An aspartate in a loop of the target, a CutA divalent cation tolerance homolog from Strongyloidea, is the most distinctive residue of this site: all three CDRs of the starting nanobody reach it. All structures and binding effects here are model predictions, not experimental findings.

Target sequence: ITPQSAIYHLLYFLGLLAMASAARSALTAAGNIRVVYVTAPSKEVAVKIAKAVVERKVAACVNIIPGVTSVYEWQGELHEDPEVVMIIKTREALVEDLHKVVMENHTYDVPAFVSLATDAVSFPYAQWLLEQTGGAKTDTSSGQHSET

Starting nanobody: QVQLVESGGGLVQAGGSLRLSCAASGRGTSTAHKGWFRQAPGKEREFVAAISGIRGRLYYADSVKGRFTISRDNAKNTVYLQMNSLKPEDTAVYYCAAYRSRYNPLEDESKYKYWGQGTQVTVSS

Computed backbone of the complex, before any changes:
Amino acid sequence: ITPQSAIYHLLYFLGLLAMASAARSALTAAGNIRVVYVTAPSKEVAVKIAKAVVERKVAACVNIIPGVTSVYEWQGELHEDPEVVMIIKTREALVEDLHKVVMENHTYDVPAFVSLATDAVSFPYAQWLLEQTGGAKTDTSSGQHSET
Amino acid sequence: QVQLVESGGGLVQAGGSLRLSCAASGRGTSTAHKGWFRQAPGKEREFVAAISGIRGRLYYADSVKGRFTISRDNAKNTVYLQMNSLKPEDTAVYYCAAYRSRYNPLEDESKYKYWGQGTQVTVSS
Repeated sequence: ITPQSAIYHLLYFLGLLAMASAARSALTAAGNIRVVYVTAPSKEVAVKIAKAVVERKVAACVNIIPGVTSVYEWQGELHEDPEVVMIIKTREALVEDLHKVVMENHTYDVPAFVSLATDAVSFPYAQWLLEQTGGAKTDTSSGQHSET
Repeated sequence: QVQLVESGGGLVQAGGSLRLSCAASGRGTSTAHKGWFRQAPGKEREFVAAISGIRGRLYYADSVKGRFTISRDNAKNTVYLQMNSLKPEDTAVYYCAAYRSRYNPLEDESKYKYWGQGTQVTVSS
């Protein structure tokens, strides 16, 4: 007869290890989650873009931050422009599709679009984000071209 | 030294067509935003149409939508305004203008740094 108490202690110990691992993973390694920085000329344009990317499920959330002044040189000229900043959260696999939807709805010639890797994301938020982007419409025909 | 040179203006009967050209030269002009503005006697200069420098997005004033078409030939660094179904109220001096930005608005006259000398368009009734 297998020592029932030894099996019980092993299963109990593995359960404690699983709980400790879950507690330690309150933040996840978020290698597949991206924060995308985009600028827009106004809240109205930003909301149009935000609705489009969320409705297409290529982003889970867009924060729109007003009151930004952008200072930059473009084609030899110094500019100082009022803007809004968009903080977009999505999965790595959707960044290209997100970019397409942003560009379709953007009024700028060359908007800022900067994808940032994440070090860690809280686990419940990461789960929600992946659920919100799990049904994204993508162009599945683009993967058949061989560049070689 | 940026230069913009308009051509193609003239006299035309109402309902007729004209094509304006704007030849650009100088550093940075091939990727600059380019637009057409017009000024009738006694009126303020107004936006007509524009094309963004890199993406080639097209913008039109409401008064010309469906009648005018802006286009470009990158090889010639030239922008065109095809004007169809012309009306007497289209009579004006037409100016080509340009500015360098990754942003808009392309309709904002105050952003345009470079201006041509203009070409007269007269539409007779």

Numbering runs sequentially along each chain and follows no antibody scheme. The aspartate is target D109, and beside its loop lie strands carrying Y72, W74, E77 and D81. Each candidate is built from the parent sequence, the best design up to that point.

## Candidate 1: R102→G

Binder R102, in CDR3, lies against target Y72, W74 and V110 and hydrogen-bonds to the backbone of D109 and V110. The R102→G change is predicted to hurt binding. No reliable pose emerges. Glycine probably leaves the aromatic surface uncovered and loosens the loop.

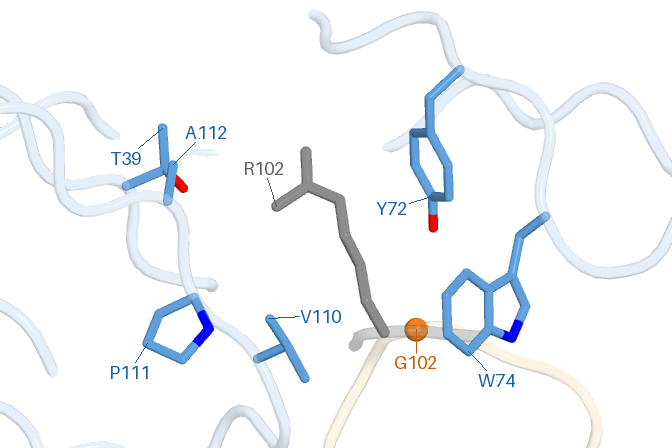
R102→G near target Y72, W74 and V110, with the old side chain gray, the new one orange and target residues blue. Throughout, dashed lines are the polar contacts of just the one model drawn; the text goes by what most predictions agree on, which may be fewer bonds.

## Candidate 2: G28→N and R57→M

Binder G28, in CDR1, grazes target Q75, while R57, in CDR2, hydrogen-bonds to the backbone of target M103 and H106. Together, G28→N and R57→M yield a binder expected to grip the target more firmly than the parent sequence does.

N28 rests against Q75 and M57 against D109. Binder Y103 gains a hydrogen bond to target Y72, while binder N104 loses one to T107. Closer packing may outweigh the lost bonds, though neither substitution can be credited alone. Both are carried forward.

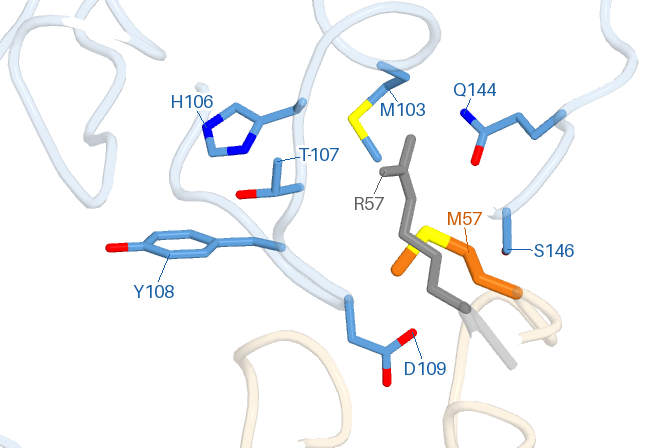
R57→M beside target M103, H106, Y108 and D109.

## Candidate 3: S52→K and I54→N

In CDR2, S52 hydrogen-bonds to target D109, and I54 touches D109 and V110 while bonding to D109 through its backbone. The S52→K, I54→N variant is modelled as a much weaker binder, with no dependable placement. Lysine may be too long for the serine's space despite its complementary charge, and asparagine gives up a hydrophobic contact.

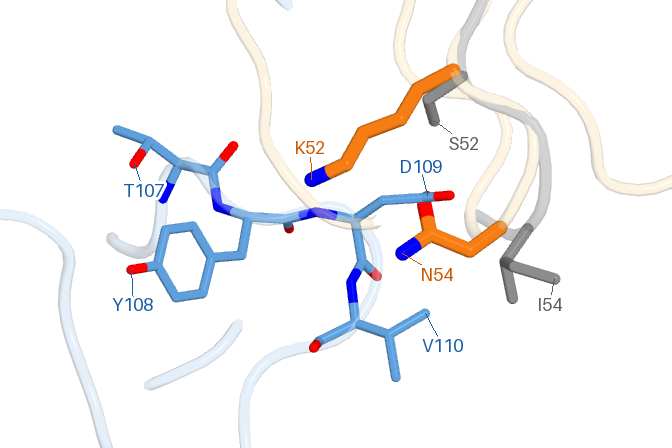
S52→K and I54→N laid onto the parent's pose, near target Y108, D109 and V110.

## Candidate 4: M57→Y and Y59→T

Binder M57 leans on target D109, and Y59, also in CDR2, only brushes T107. From what the model says, M57→Y with Y59→T likely diminishes binding sharply. The complex is too uncertain to read. A rigid ring may fit poorly where flexible methionine sits, or Y59 may support the loop.

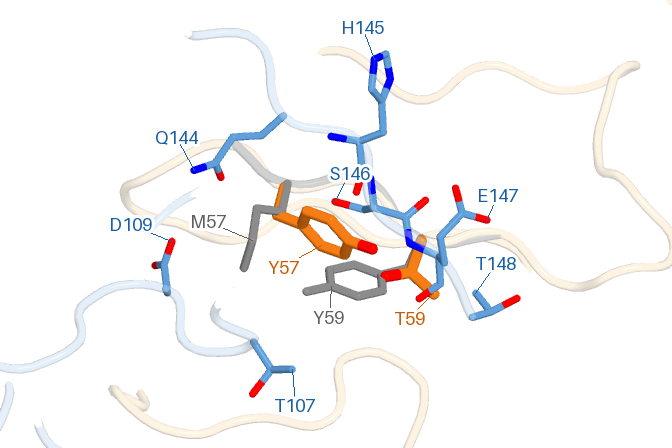
M57→Y and Y59→T laid onto the parent's pose, near target T107 and D109.

## Candidate 5: S101→R

The backbone of S101, in CDR3, hydrogen-bonds to target W74. In silico, S101→R should lower affinity greatly, and no credible pose is found. Although the site is acidic, a long side chain here plausibly crowds the target and displaces that backbone bond.

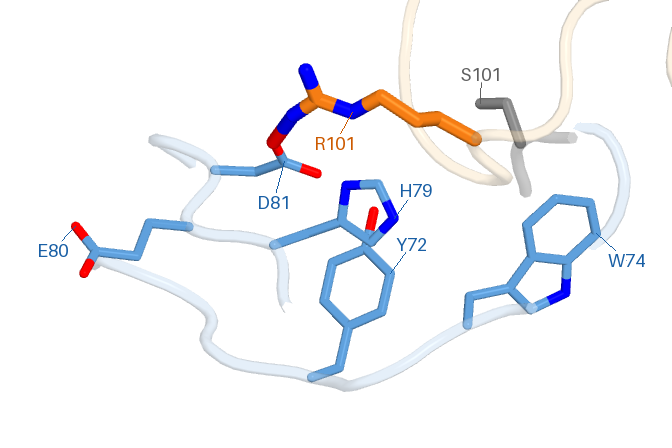
S101→R near target Y72, W74, H79 and D81.

## Candidate 6: T31→A and I54→F

T31, in CDR1, hydrogen-bonds to target Q75 through both side chain and backbone, and binder I54 touches D109 and V110. With T31→A and I54→F, predicted affinity falls.

A31 hardly reaches Q75. F54 keeps the backbone bond to D109 and lies against W74 and V110, and binder N104 gains contacts along T107 to D109. However, binder N28 leaves Q75, R102 loses a bond to V110, and Y103 loses its bond to Y72. Losing the hold on Q75 is a plausible cause, but the larger ring may contribute.

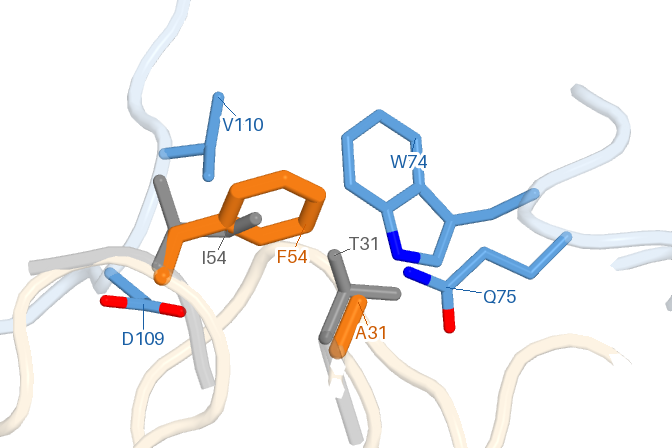
T31→A and I54→F with target W74, Q75, D109 and V110.

## Candidate 7: R55→Y and R102→Y

R55, in CDR2, hydrogen-bonds to the backbone of target M103 and Y108 and lies along M103 and D109. Binder R102 covers Y72, W74 and V110 and, in this parent sequence, forms a salt bridge with E83. Making R55→Y and R102→Y together is predicted to hurt binding badly, leaving no trustworthy pose. Tyrosine presumably cannot replace arginine's charge or its spread of hydrogen-bond donors.

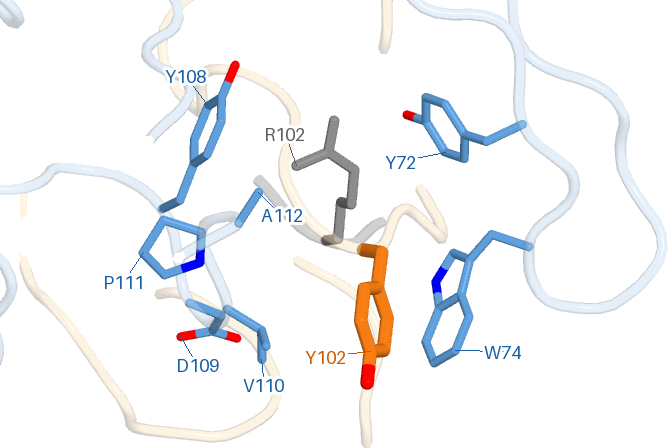
R102→Y among target Y72, W74, D109 and V110.

## Candidate 8: G53→A and L58→T

In CDR2, the backbone of G53 bonds to target D109, while L58 has no lasting target contact. G53→A with L58→T yields a binder computed to grip far less firmly, and its position is unresolved. Even a methyl group may crowd D109 or distort the turn, although L58→T could also unsettle the nanobody.

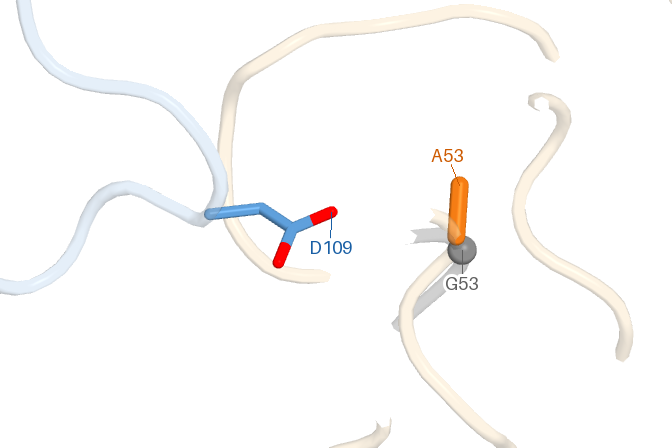
G53→A beside target D109.

## Candidate 9: I54→E and R55→Y

Binder I54 and R55 both bond to target D109 through their backbones, with side chains reaching V110 and M103 respectively. The I54→E, R55→Y variant is predicted to be much the weaker binder, with no convincing docked structure. Placing a negative charge near D109 while removing a positive one probably creates repulsion.

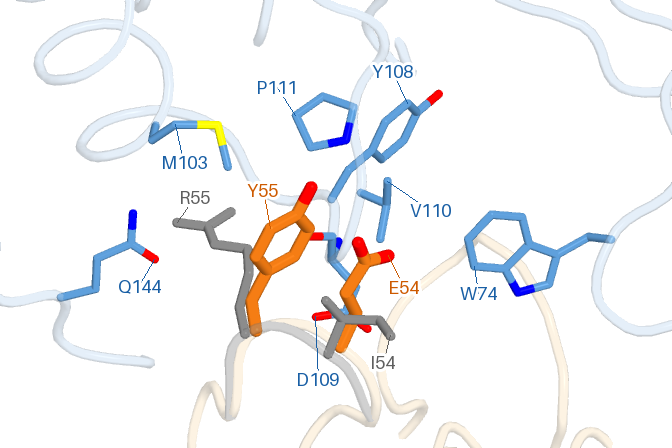
I54→E and R55→Y laid onto the parent's pose, near target W74, M103, D109 and V110.

## Candidate 10: Y103→K

Binder Y103, in CDR3, hydrogen-bonds to target Y72 and D81 and rests against D81 and Y108. According to the model, Y103→K likely enhances binding.

K103 still touches D81 and Y108 and now forms a salt bridge with D81. The charge pair appears to be worth more than the tyrosine's hydrogen bonds. K103 joins the parent sequence.

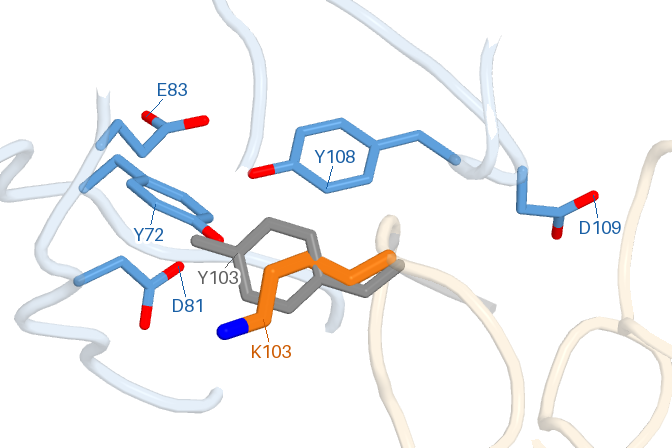
Y103→K among target Y72, D81, E83 and Y108.

## Candidate 11: R55→V

Binder R55 reaches across D109 to the backbone of target M103 and Y108. In silico, R55→V should lower affinity. V55 retains its contact and backbone bond with D109 but no longer reaches M103 or Y108. This isolated substitution suggests that arginine's long, charged side chain matters in itself.

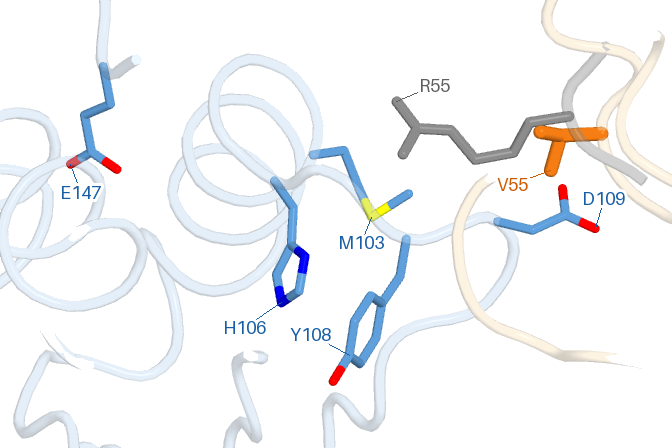
R55→V near target M103, Y108 and D109.

## Candidate 12: R55→S and G56→A

Binder R55 again holds target M103, Y108 and D109, while neighbouring G56 just skims D109. With R55→S and G56→A, modelled affinity falls.

S55 makes new hydrogen bonds to D109, A56 remains peripheral, and binder M57 loses a contact with Y108. As with valine, the bonds to M103 and Y108 disappear, and extra bonding to D109 apparently does not compensate.

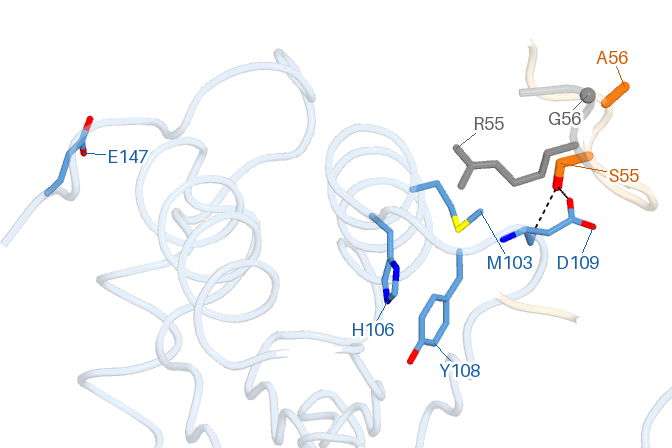
R55→S and G56→A near target M103, Y108 and D109.

## Candidate 13: Y99→R and P105→G

Neither Y99 nor P105, both in CDR3, touches the target consistently. The combined Y99→R and P105→G change is predicted to help binding.

The new residues make no steady contact either. Instead, binder R100 gains a backbone bond to target H79, R102 settles against V110, and N104 meets P41, while M57 leaves D109. The effect seems indirect, perhaps from a reshaped loop or added positive charge near an acidic site. Both substitutions are kept.

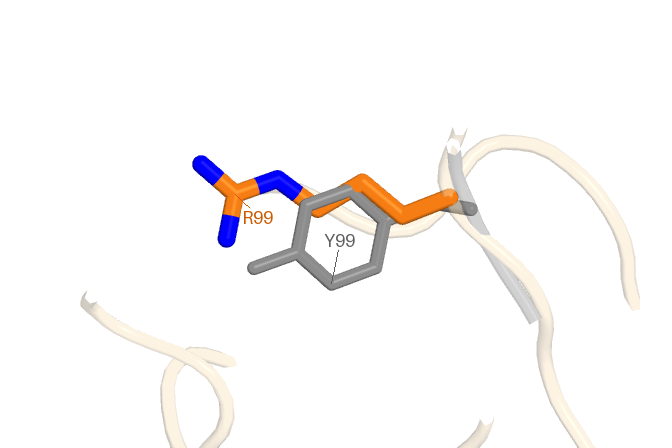
Y99→R, with no target residue close enough to be drawn.

## Candidate 14: S52→T and G53→R

The S52 side chain and G53 backbone of the binder both hydrogen-bond to target D109. S52→T with G53→R yields a binder expected to grip much less firmly, and the model cannot place it with confidence. Added bulk around the aspartate is the likely problem, consistent with the earlier variants at these positions.

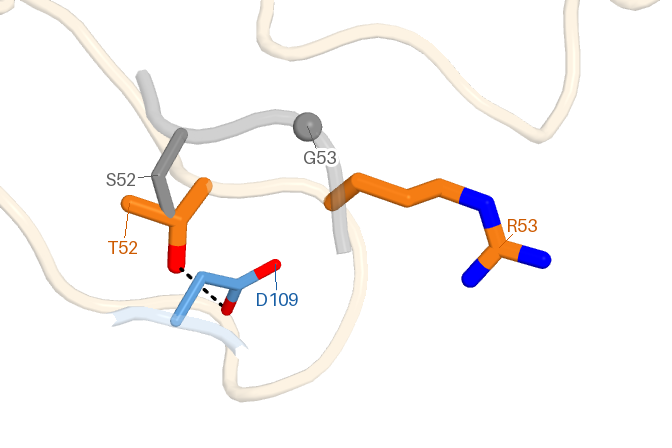
S52→T and G53→R beside target D109.

## Candidate 15: H33→F and K103→Y

H33, in CDR1, sits against target D109, and binder K103 touches Y108 and pairs with D81. The H33→F, K103→Y variant is computed to be a far weaker binder, with no settled pose. Tyrosine gives up the salt bridge, but earlier designs dock with Y103, so a nonpolar ring against D109 may be an additional cost.

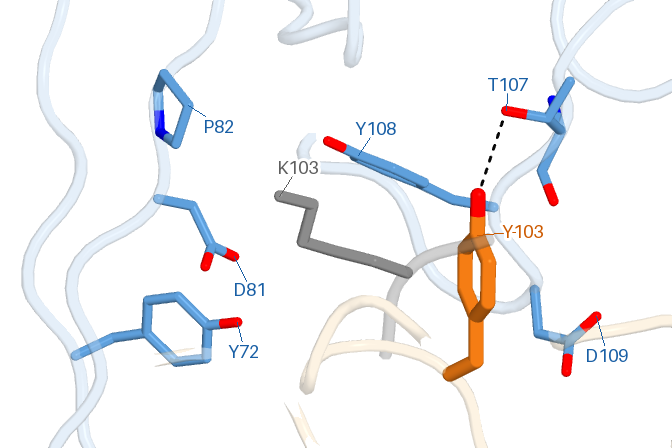
K103→Y among target Y72, D81 and Y108.

## The resulting design

Candidate 13 is the best overall, carrying G28→N, R57→M, Y99→R, Y103→K and P105→G. It is predicted to bind far better than the starting nanobody, with a confidently modelled interface.

Final sequence: QVQLVESGGGLVQAGGSLRLSCAASGRNTSTAHKGWFRQAPGKEREFVAAISGIRGMLYYADSVKGRFTISRDNAKNTVYLQMNSLKPEDTAVYYCAARRSRKNGLEDESKYKYWGQGTQVTVSS

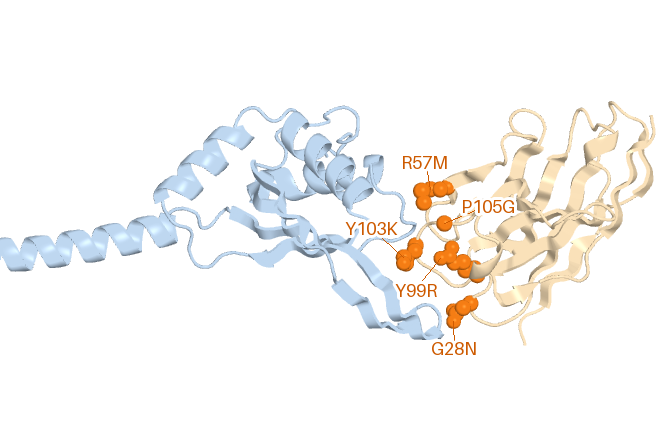
The whole final complex, with the target pale blue, the binder pale orange and side chains that differ from the start as orange spheres.

## What the target wants

The predictions favor a close, polar fit around target D109, built from binder H33, small S52 and G53, and the backbone of positions 53 to 55. Hydrophobic I54 suits target V110, and R55 supplies the reach to the backbone of M103 and Y108.

In CDR3, they favor long, positive side chains: R102 across target Y72, W74 and V110 and paired with E83, and K103 against D81. Binder R100 and K113 pair with E77, though neither is varied here. At the edge, polar N28 and T31 hold target Q75.

The predictions argue against shortening R55 or R102, or putting arginine at binder position 101. Added bulk at 52 or 53, an acid at 54, and phenylalanine at 33 or 54 also look unfavorable, although each appears only alongside another substitution.